Scientist: The target is endoribonuclease YbeY from Chloroflexota: MSRDAGPRARVTRQRRGGVSITSTELAALVVRALRTSDAPPYGEVALTLVDDATIATLNKTHMGKRGPTDVLSFPLLDPHEYPARPGVRRAARPRRRAVRSPKTGASVPLGDIVISVDRAIEQAREGRGGTDGETQHSVADEVRLLAVHGALHLCGWDHATATSQAAMWREQERILRAHTAAMKRAAAAKK

The starting minibinder is: MAERVFEFRRGRYVYLLIVDGDDVMWGRYPADSDDLDSRVYAITVREAIELGLLPRDFRPERR

Modelled complex:
Amino acid sequence: MSRDAGPRARVTRQRRGGVSITSTELAALVVRALRTSDAPPYGEVALTLVDDATIATLNKTHMGKRGPTDVLSFPLLDPHEYPARPGVRRAARPRRRAVRSPKTGASVPLGDIVISVDRAIEQAREGRGGTDGETQHSVADEVRLLAVHGALHLCGWDHATATSQAAMWREQERILRAHTAAMKRAAAAKK
Amino acid sequence: MAERVFEFRRGRYVYLLIVDGDDVMWGRYPADSDDLDSRVYAITVREAIELGLLPRDFRPERR
């Protein structure tokens, strides 16, 4: 068995319902984001779908902020394990870095993504104003966007500057477009 | 370079495979229960064949 095949993702629903995307599709989307972001092949990300109360508690406890937010990311891997990202500032690191590949084949946790389904529902509703039906943004679309956004944050992307924001947004769009094309091909092949 | 996507039921599970050259992402969920927890793995086509997820005569697309 190859131990270097690629990273993995797990999706868990603590908040049931509210969005029609399967946990398996969402996990596949996260794996795609990890692969395009140079995540280590032994890496694993956990994504959890929660309610507003849960994410508000996490936001207060870990970020010192009040109220719910739509997505939180908790990176565990040193950002120097990833390539430099456009417009992202980070401290220099000594050239001698330890290899993080586990010798026993155990996974390396890359971090956690937490998404509020309640926030995604509200944001999907708010994002529909003024556009025609061809530009509808479903709850599933919002959750897909938040999942990719969270995964990129785990892999050293940010949006703190105009340059990093533009680069991260373009990468999010690229990943989501590839995912949508694959799902459309799967749907067209079914009969 | 187009990805090939397979979704099929086998036994009590629905499987999703996304194949791109030699790379396979795959996962499954129970067809008749809540979709509460799922993992997706990244493996090779050879490994997917060995696991019985792809047929023995499956051919990856060439570039």

Colleague: Every structure and binding effect here is predicted by computer, not measured.

Scientist: Do lysines in place of Glu3 and Asp34 make this binder stickier?

Colleague: No, it is predicted to be far less sticky. Binder Glu3 and Asp34 form salt bridges with target Arg32 and Arg16, respectively, and the mutant has no reliable bound arrangement. Facing those arginines with positive charges probably causes repulsion, though the two effects can't be separated.

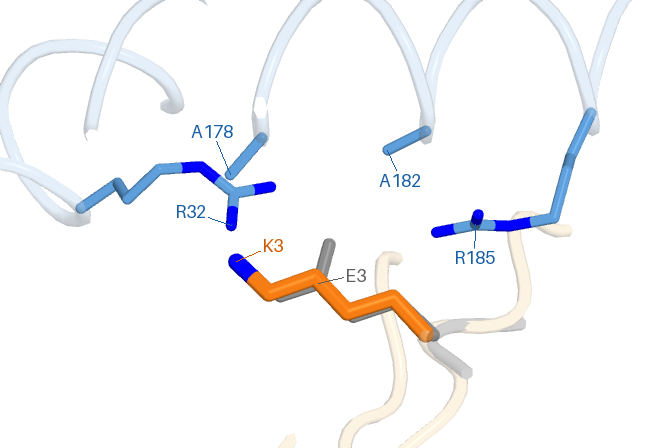
Lysine (orange) in place of binder Glu3 (gray), overlaid on the earlier pose, with target Arg32, Ala182 and Arg185 in blue. Only one of the repeated predictions is pictured each time, with dashes for its possible hydrogen bonds; the text follows the consensus of the predictions, so the two can differ.

Scientist: Is glutamine in place of binder Asp37, with proline in place of Ser38, a gain, a loss or neutral?

Colleague: A large predicted loss, with no dependable pose. Asp37 pairs with target Arg10, while Ser38 hydrogen-bonds to target Thr24 and, backbone to backbone, to Val11. Glutamine lacks the charge and proline lacks a backbone NH, so either could undermine this stretch.

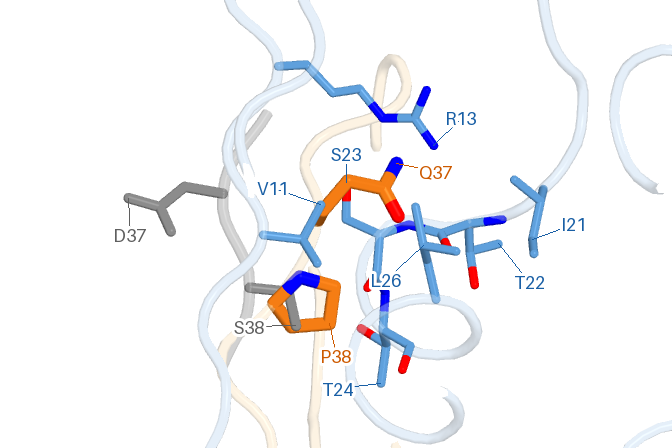
Glutamine and proline in place of binder Asp37 and Ser38, overlaid on the earlier pose, with target Val11, Ser23 and Thr24.

Scientist: Would valine in place of Asp23 strengthen the binder's grip?

Colleague: Yes, the predicted grip is much stronger, and this mutant replaces the starting design as our reference. Aspartate rests against target Arg35; valine keeps that contact and adds target Ala5. A nonpolar side chain probably suits the alanine's methyl group and the arginine's hydrocarbon stem better.

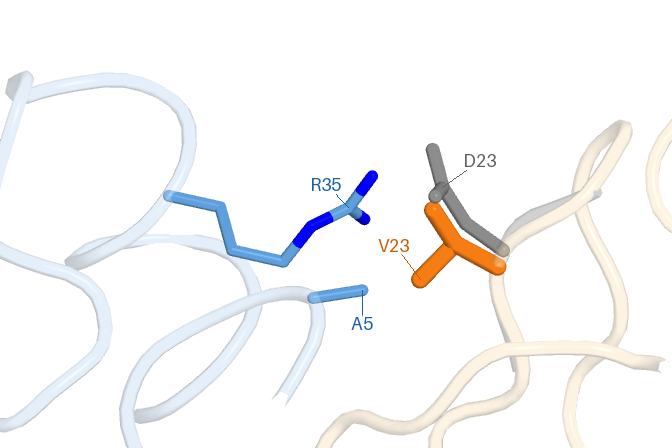
Valine in place of binder Asp23, with target Ala5 and Arg35.

Scientist: Does serine in place of Ile18 make the binder stickier?

Colleague: No, far less sticky in the prediction. Ile18, on the binder's second strand, meets target Met183, and with serine the complex becomes uncertain. A small polar residue may leave a hydrophobic gap, at the interface or within the binder itself.

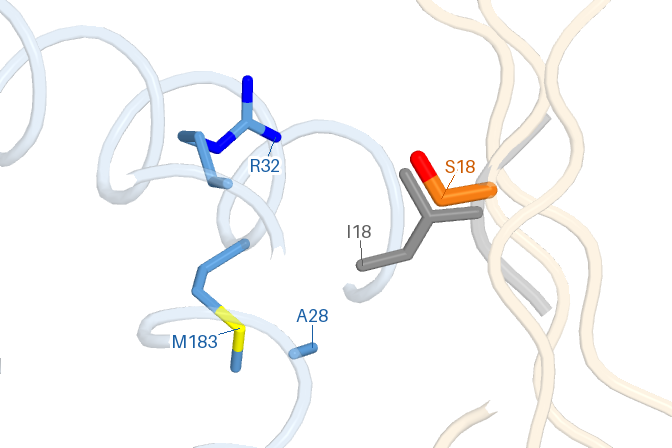
Serine in place of binder Ile18, with target Ala28, Arg32 and Met183.

Scientist: How would you label isoleucine in place of binder Leu36?

Colleague: A large computed loss. Both residues touch target Arg16 and bond to the backbone of Arg13, so local contacts don't explain it. Elsewhere, binder Ile18 leaves target Met183, and binder Ala42 loses its backbone bond to target Ala5. Branching close to the loop's backbone may shift how the binder sits.

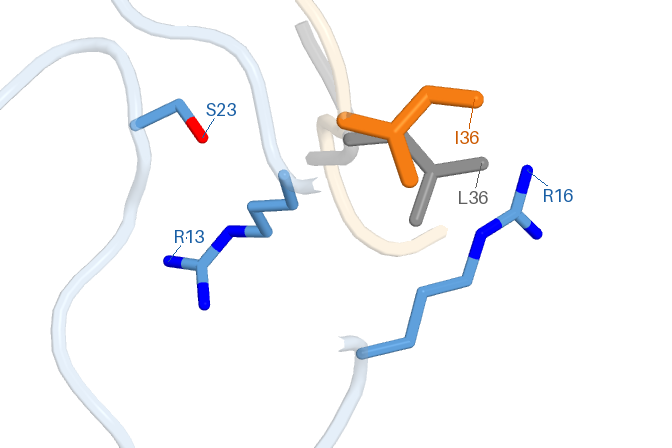
Isoleucine in place of binder Leu36, with target Arg13, Arg16 and Ser23.

Scientist: Would isoleucine in place of Gly27 and valine in place of Leu36 tighten the binder's hold?

Colleague: No, the modelled hold is much weaker, with no trustworthy placement. Gly27 only grazes target Thr24, and there may be little room for a side chain. Valine also brings isoleucine's kind of branching to the loop beside target Arg13 and Arg16. Either could be responsible.

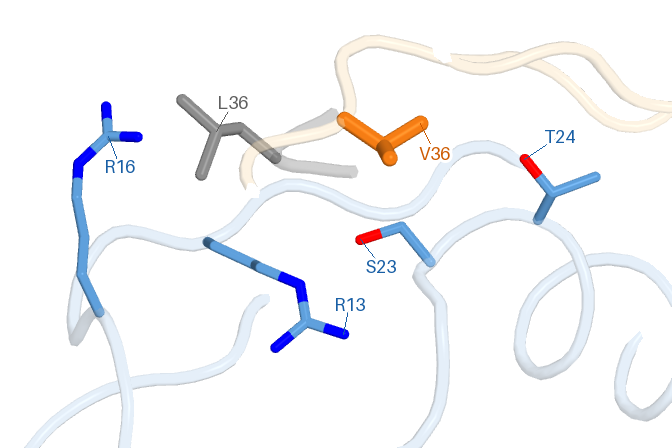
Valine in place of binder Leu36, overlaid on the earlier pose, with target Arg13, Arg16, Ser23 and Thr24.

Scientist: Is the binder stickier with tyrosine in place of Asp35 and tryptophan in place of Val40?

Colleague: No, it is expected to be far less sticky, and its position is unresolved. Asp35 hydrogen-bonds to target Arg13 and Ser23, while Val40 nestles against Thr24, Ala27, Ala28 and Val31 on a target helix. Either site may be too tight for an aromatic ring.

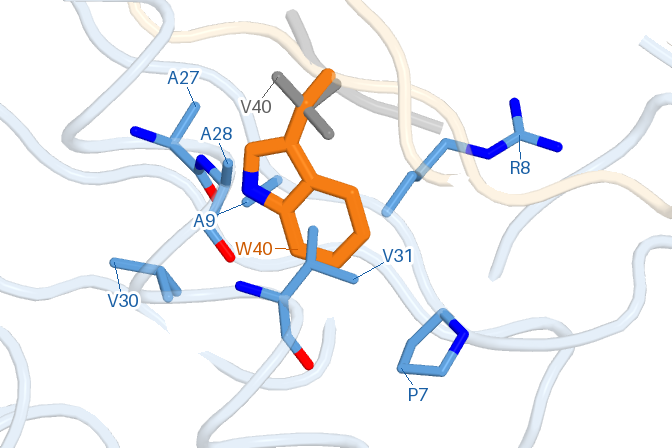
Tryptophan in place of binder Val40, overlaid on the earlier pose, with target Ala9, Ala27, Ala28 and Val31.

Scientist: Gain, loss or neutral for arginine in place of binder Glu3, with alanine in place of Leu36?

Colleague: A large predicted loss, without a credible pose. Glu3's salt bridge to target Arg32 is no longer possible, and alanine removes most of the side chain lying against target Arg16. Repulsion between the arginines is plausible, but this pair doesn't isolate it.

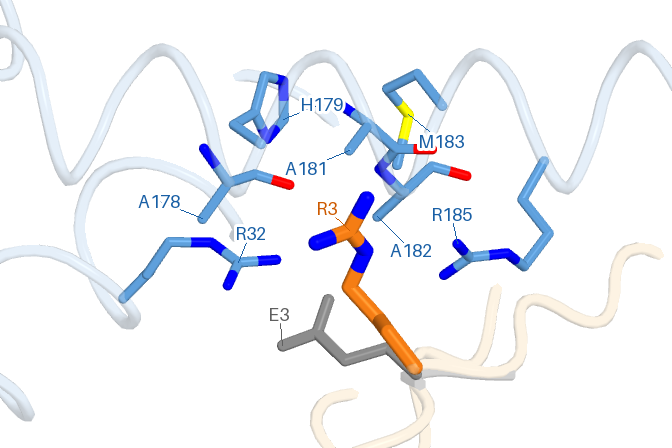
Arginine in place of binder Glu3, overlaid on the earlier pose, with target Arg32, Ala182 and Arg185.

Scientist: Would lysine in place of Glu7 and isoleucine in place of Glu47 strengthen the binder's grip?

Colleague: No, the computed grip weakens greatly. Position 7 trades a faint contact with target Lys190 for one with Lys191. Position 47, which skims target Ser2, Arg3 and Asp4, keeps only Ser2. Such marginal contacts explain little, though removing acids near basic target residues may cost longer-range attraction.

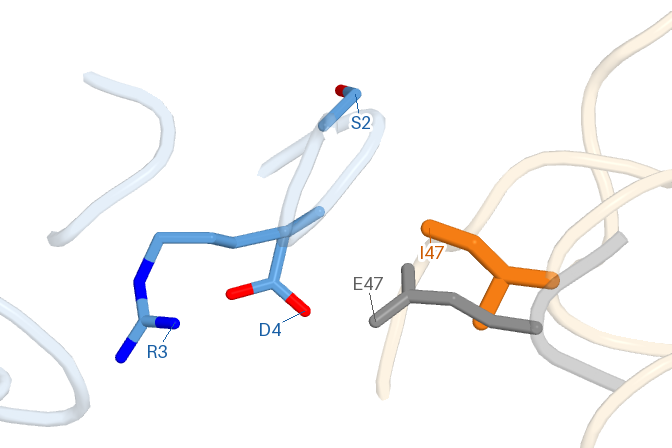
Isoleucine in place of binder Glu47, with target Ser2, Arg3 and Asp4.

Scientist: Does glutamate in place of Val40 make the binder stickier?

Colleague: No, far less sticky by prediction, with no clear docking position. Val40 pairs its backbone with target Ala9 and sets its side chain against Ala27, Ala28 and Val31. Burying a charge on that nonpolar patch is probably costly.

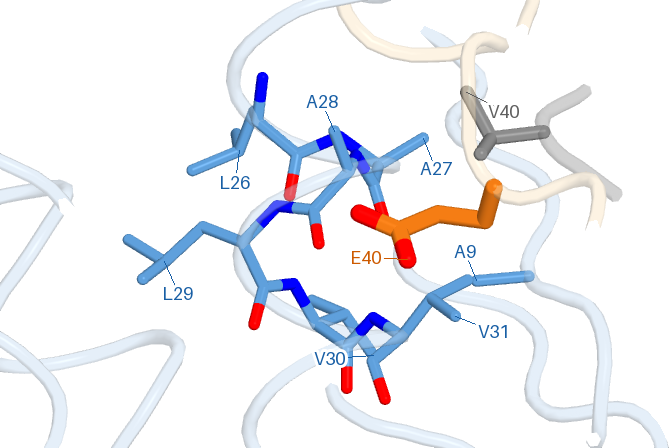
Glutamate in place of binder Val40, overlaid on the earlier pose, with target Ala9, Ala27, Ala28 and Val31.

Scientist: What label goes to valine in place of binder Trp26?

Colleague: A predicted loss, though a milder one. Neither residue consistently touches the target. Binder Val5 and Tyr29 pick up target Arg185 and Thr24, respectively, while binder Ile18 loses target Met183. The effect looks indirect, perhaps because tryptophan supports the binder's fold.

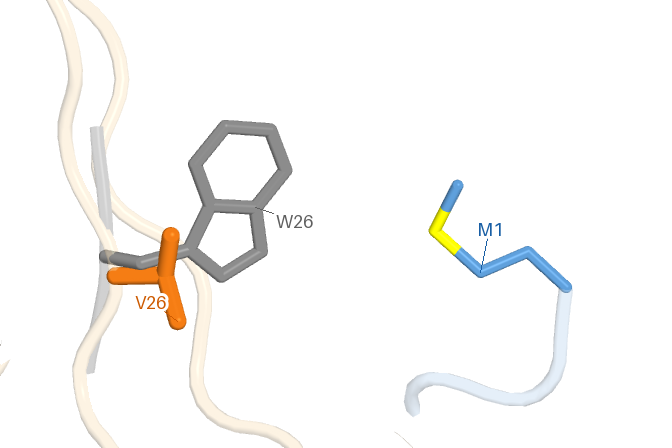
Valine in place of binder Trp26, with target Met1.

Scientist: Would the binder grip harder with tryptophan in place of Val40 and leucine in place of Ala42?

Colleague: No, predicted binding is far weaker, and the mutant's contacts are uncertain. In the reference, Val40 fits against the target helix, and Ala42 lies on target Gly6 while bonding to the backbone of Ala5. Extra bulk at either position may push this strand away.

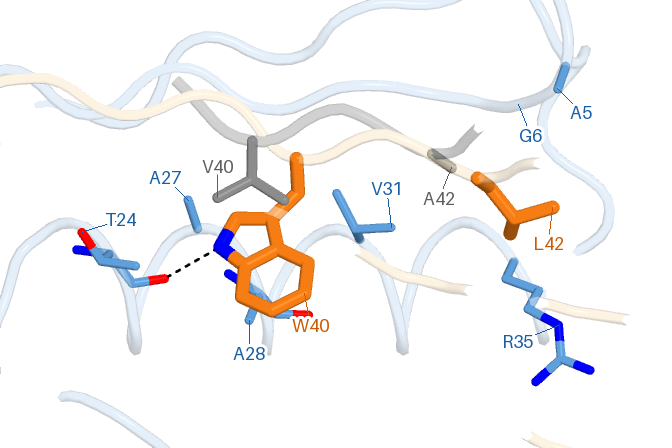
Tryptophan and leucine in place of binder Val40 and Ala42, with target Ala5, Gly6, Ala27 and Val31.

Scientist: Does alanine in place of Asp35 give a stickier binder?

Colleague: No, it is modelled as much less sticky, with no settled pose. Asp35 sits against target Thr22 and Ser23, and its side chain hydrogen-bonds to the latter's backbone. Alanine cannot make that bond, which probably helps anchor the binder's loop.

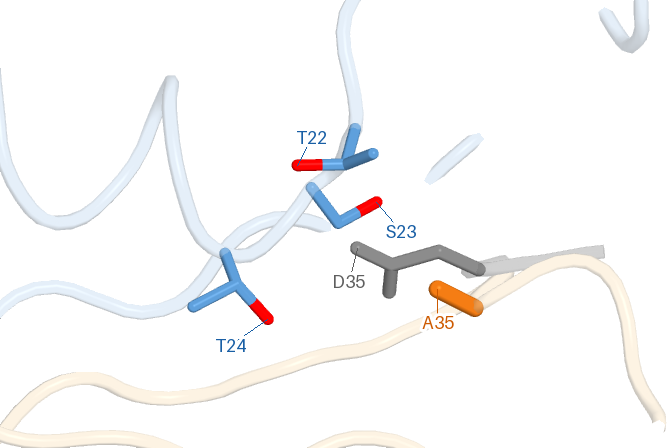
Alanine in place of binder Asp35, with target Thr22, Ser23 and Thr24.

Scientist: Is serine in place of binder Tyr29 a gain, a loss or neutral?

Colleague: A large loss in computed binding. Tyr29, on the third strand, leans on target Thr22, and the mutant cannot be placed reliably. Serine is probably too short to supply the ring's packing surface.

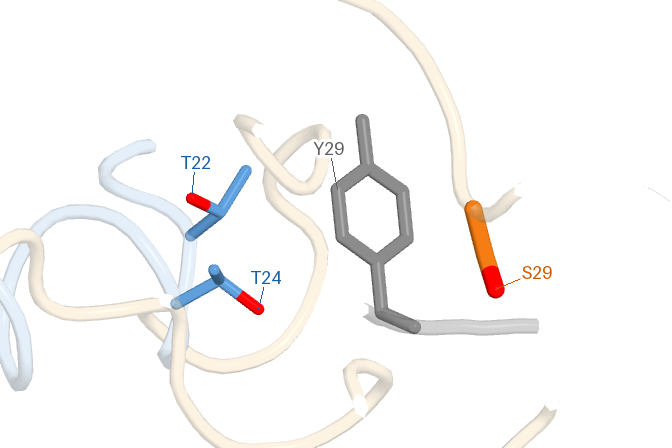
Serine in place of binder Tyr29, overlaid on the earlier pose, with target Thr22 and Thr24.

Scientist: Would leucine in place of Tyr41 and isoleucine in place of Glu47 firm up the binder's grip?

Colleague: No, the expected grip is far weaker, and no convincing complex emerges. Tyr41 lies against target Arg8, and Glu47 brushes the target around Arg3. An aromatic ring and an acid may suit those arginines better than aliphatic groups, but neither substitution appears alone.

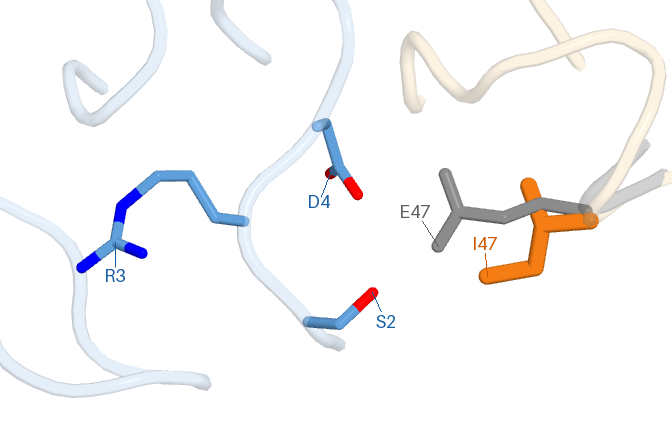
Isoleucine in place of binder Glu47, overlaid on the earlier pose, with target Ser2, Arg3 and Asp4.

Scientist: Do leucines in place of Ser38 and Tyr41 make the binder stickier?

Colleague: No, it is predicted to be far less sticky, with its placement in doubt. Ser38 tucks against target Ser23 and Thr24, where leucine may not fit. Removing the ring beside target Arg8 could also contribute.

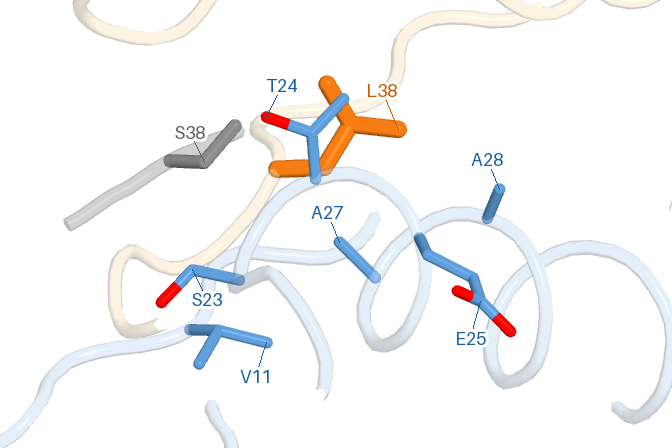
Leucine in place of binder Ser38, overlaid on the earlier pose, with target Val11, Ser23 and Thr24.

Scientist: How do you label alanine in place of binder Ser38, with serine in place of Ala42?

Colleague: A predicted gain, and both join Val23 in the reference. Ala38 gives up the hydrogen bond to target Thr24 but keeps its packing and its backbone pairing with target Val11. Ser42 stays on target Gly6, exchanging the backbone bond to Ala5 for a side-chain bond to the backbone of Pro7.

Binder Val5 and Tyr29 also gain target Arg185 and Thr24, while binder Ile18 loses target Met183. Neither substitution can take sole credit, but small size seems to matter more than a hydroxyl at position 38.

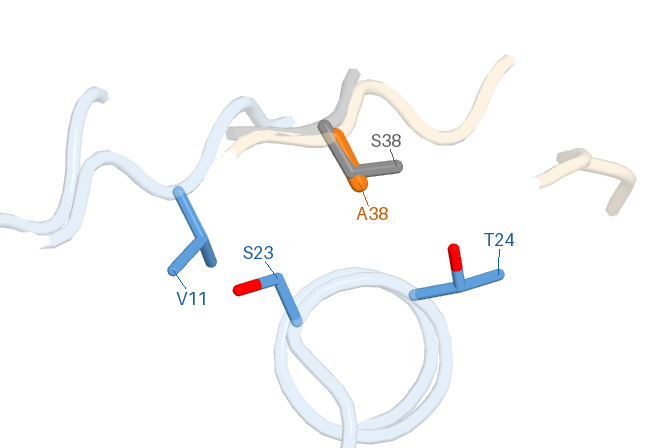
Alanine in place of binder Ser38, with target Val11, Ser23 and Thr24.

Scientist: Would alanine in place of Leu36 and tyrosine in place of Arg39 strengthen the binder's grip?

Colleague: Yes, predicted binding strengthens, and this becomes the reference. Arg39 forms a salt bridge with target Glu44 but crowds the like charge of target Arg10. Tyrosine gives up the bridge and still lies against Arg10, plausibly relieving repulsion.

Ala36 trades leucine's contacts with target Arg13 and Arg16 for a hydrogen bond from its backbone to target Ser23. Binder Tyr29 loses target Thr24, and binder Asp35 loses target Thr22 and its backbone bond to Ser23. Alanine here also appears in a losing pair, so its own contribution is unclear.

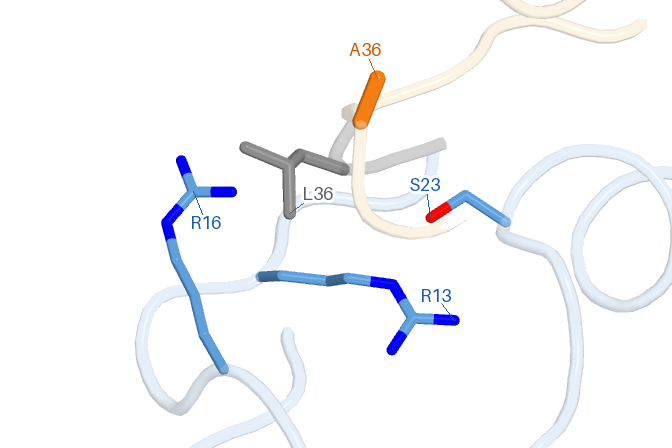
Alanine in place of binder Leu36, with target Arg13, Arg16 and Ser23.

Scientist: Which design ranks highest overall?

Colleague: The one carrying Val23, Ala36, Ala38, Tyr39 and Ser42. It is predicted to bind far better than the start, with a confidently modelled interface. Its sequence is: MAERVFEFRRGRYVYLLIVDGDVVMWGRYPADSDDADAYVYSITVREAIELGLLPRDFRPERR

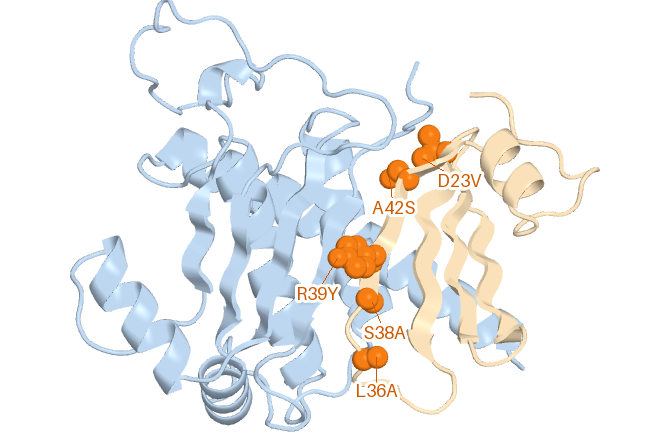
The whole final complex, with the target pale blue, the binder pale orange and the side chains that differ from the start as orange spheres.

Scientist: What does this target want from a binder?

Colleague: The predictions favor a binder strand that pairs with target Ala9 and Val11. Along it, they prefer small residues at 38 and 42, a compact nonpolar valine at 40 against the target helix, and tyrosines at 39 and 41 beside target Arg10 and Arg8. Around that strand, they favor binder Val23 against target Ala5 and Arg35, Asp35 in the loop by target Arg13, and Tyr29 on target Thr22. Binder Ile18 and Trp26 are worth keeping, possibly for structural support.

This target face is rich in positive charge, and the best design keeps Glu3, Glu7 and Glu47 near target Arg32, Lys190 and Arg3, respectively. In the binder, the predictions argue against an acid at 40, isoleucine at 36, and trimming 18, 26, 29 or 35. Less certainly, because the evidence comes from paired substitutions, they also discourage bulk at 38, 40 or 42, proline in the pairing strand, and positive charges facing the target's arginines.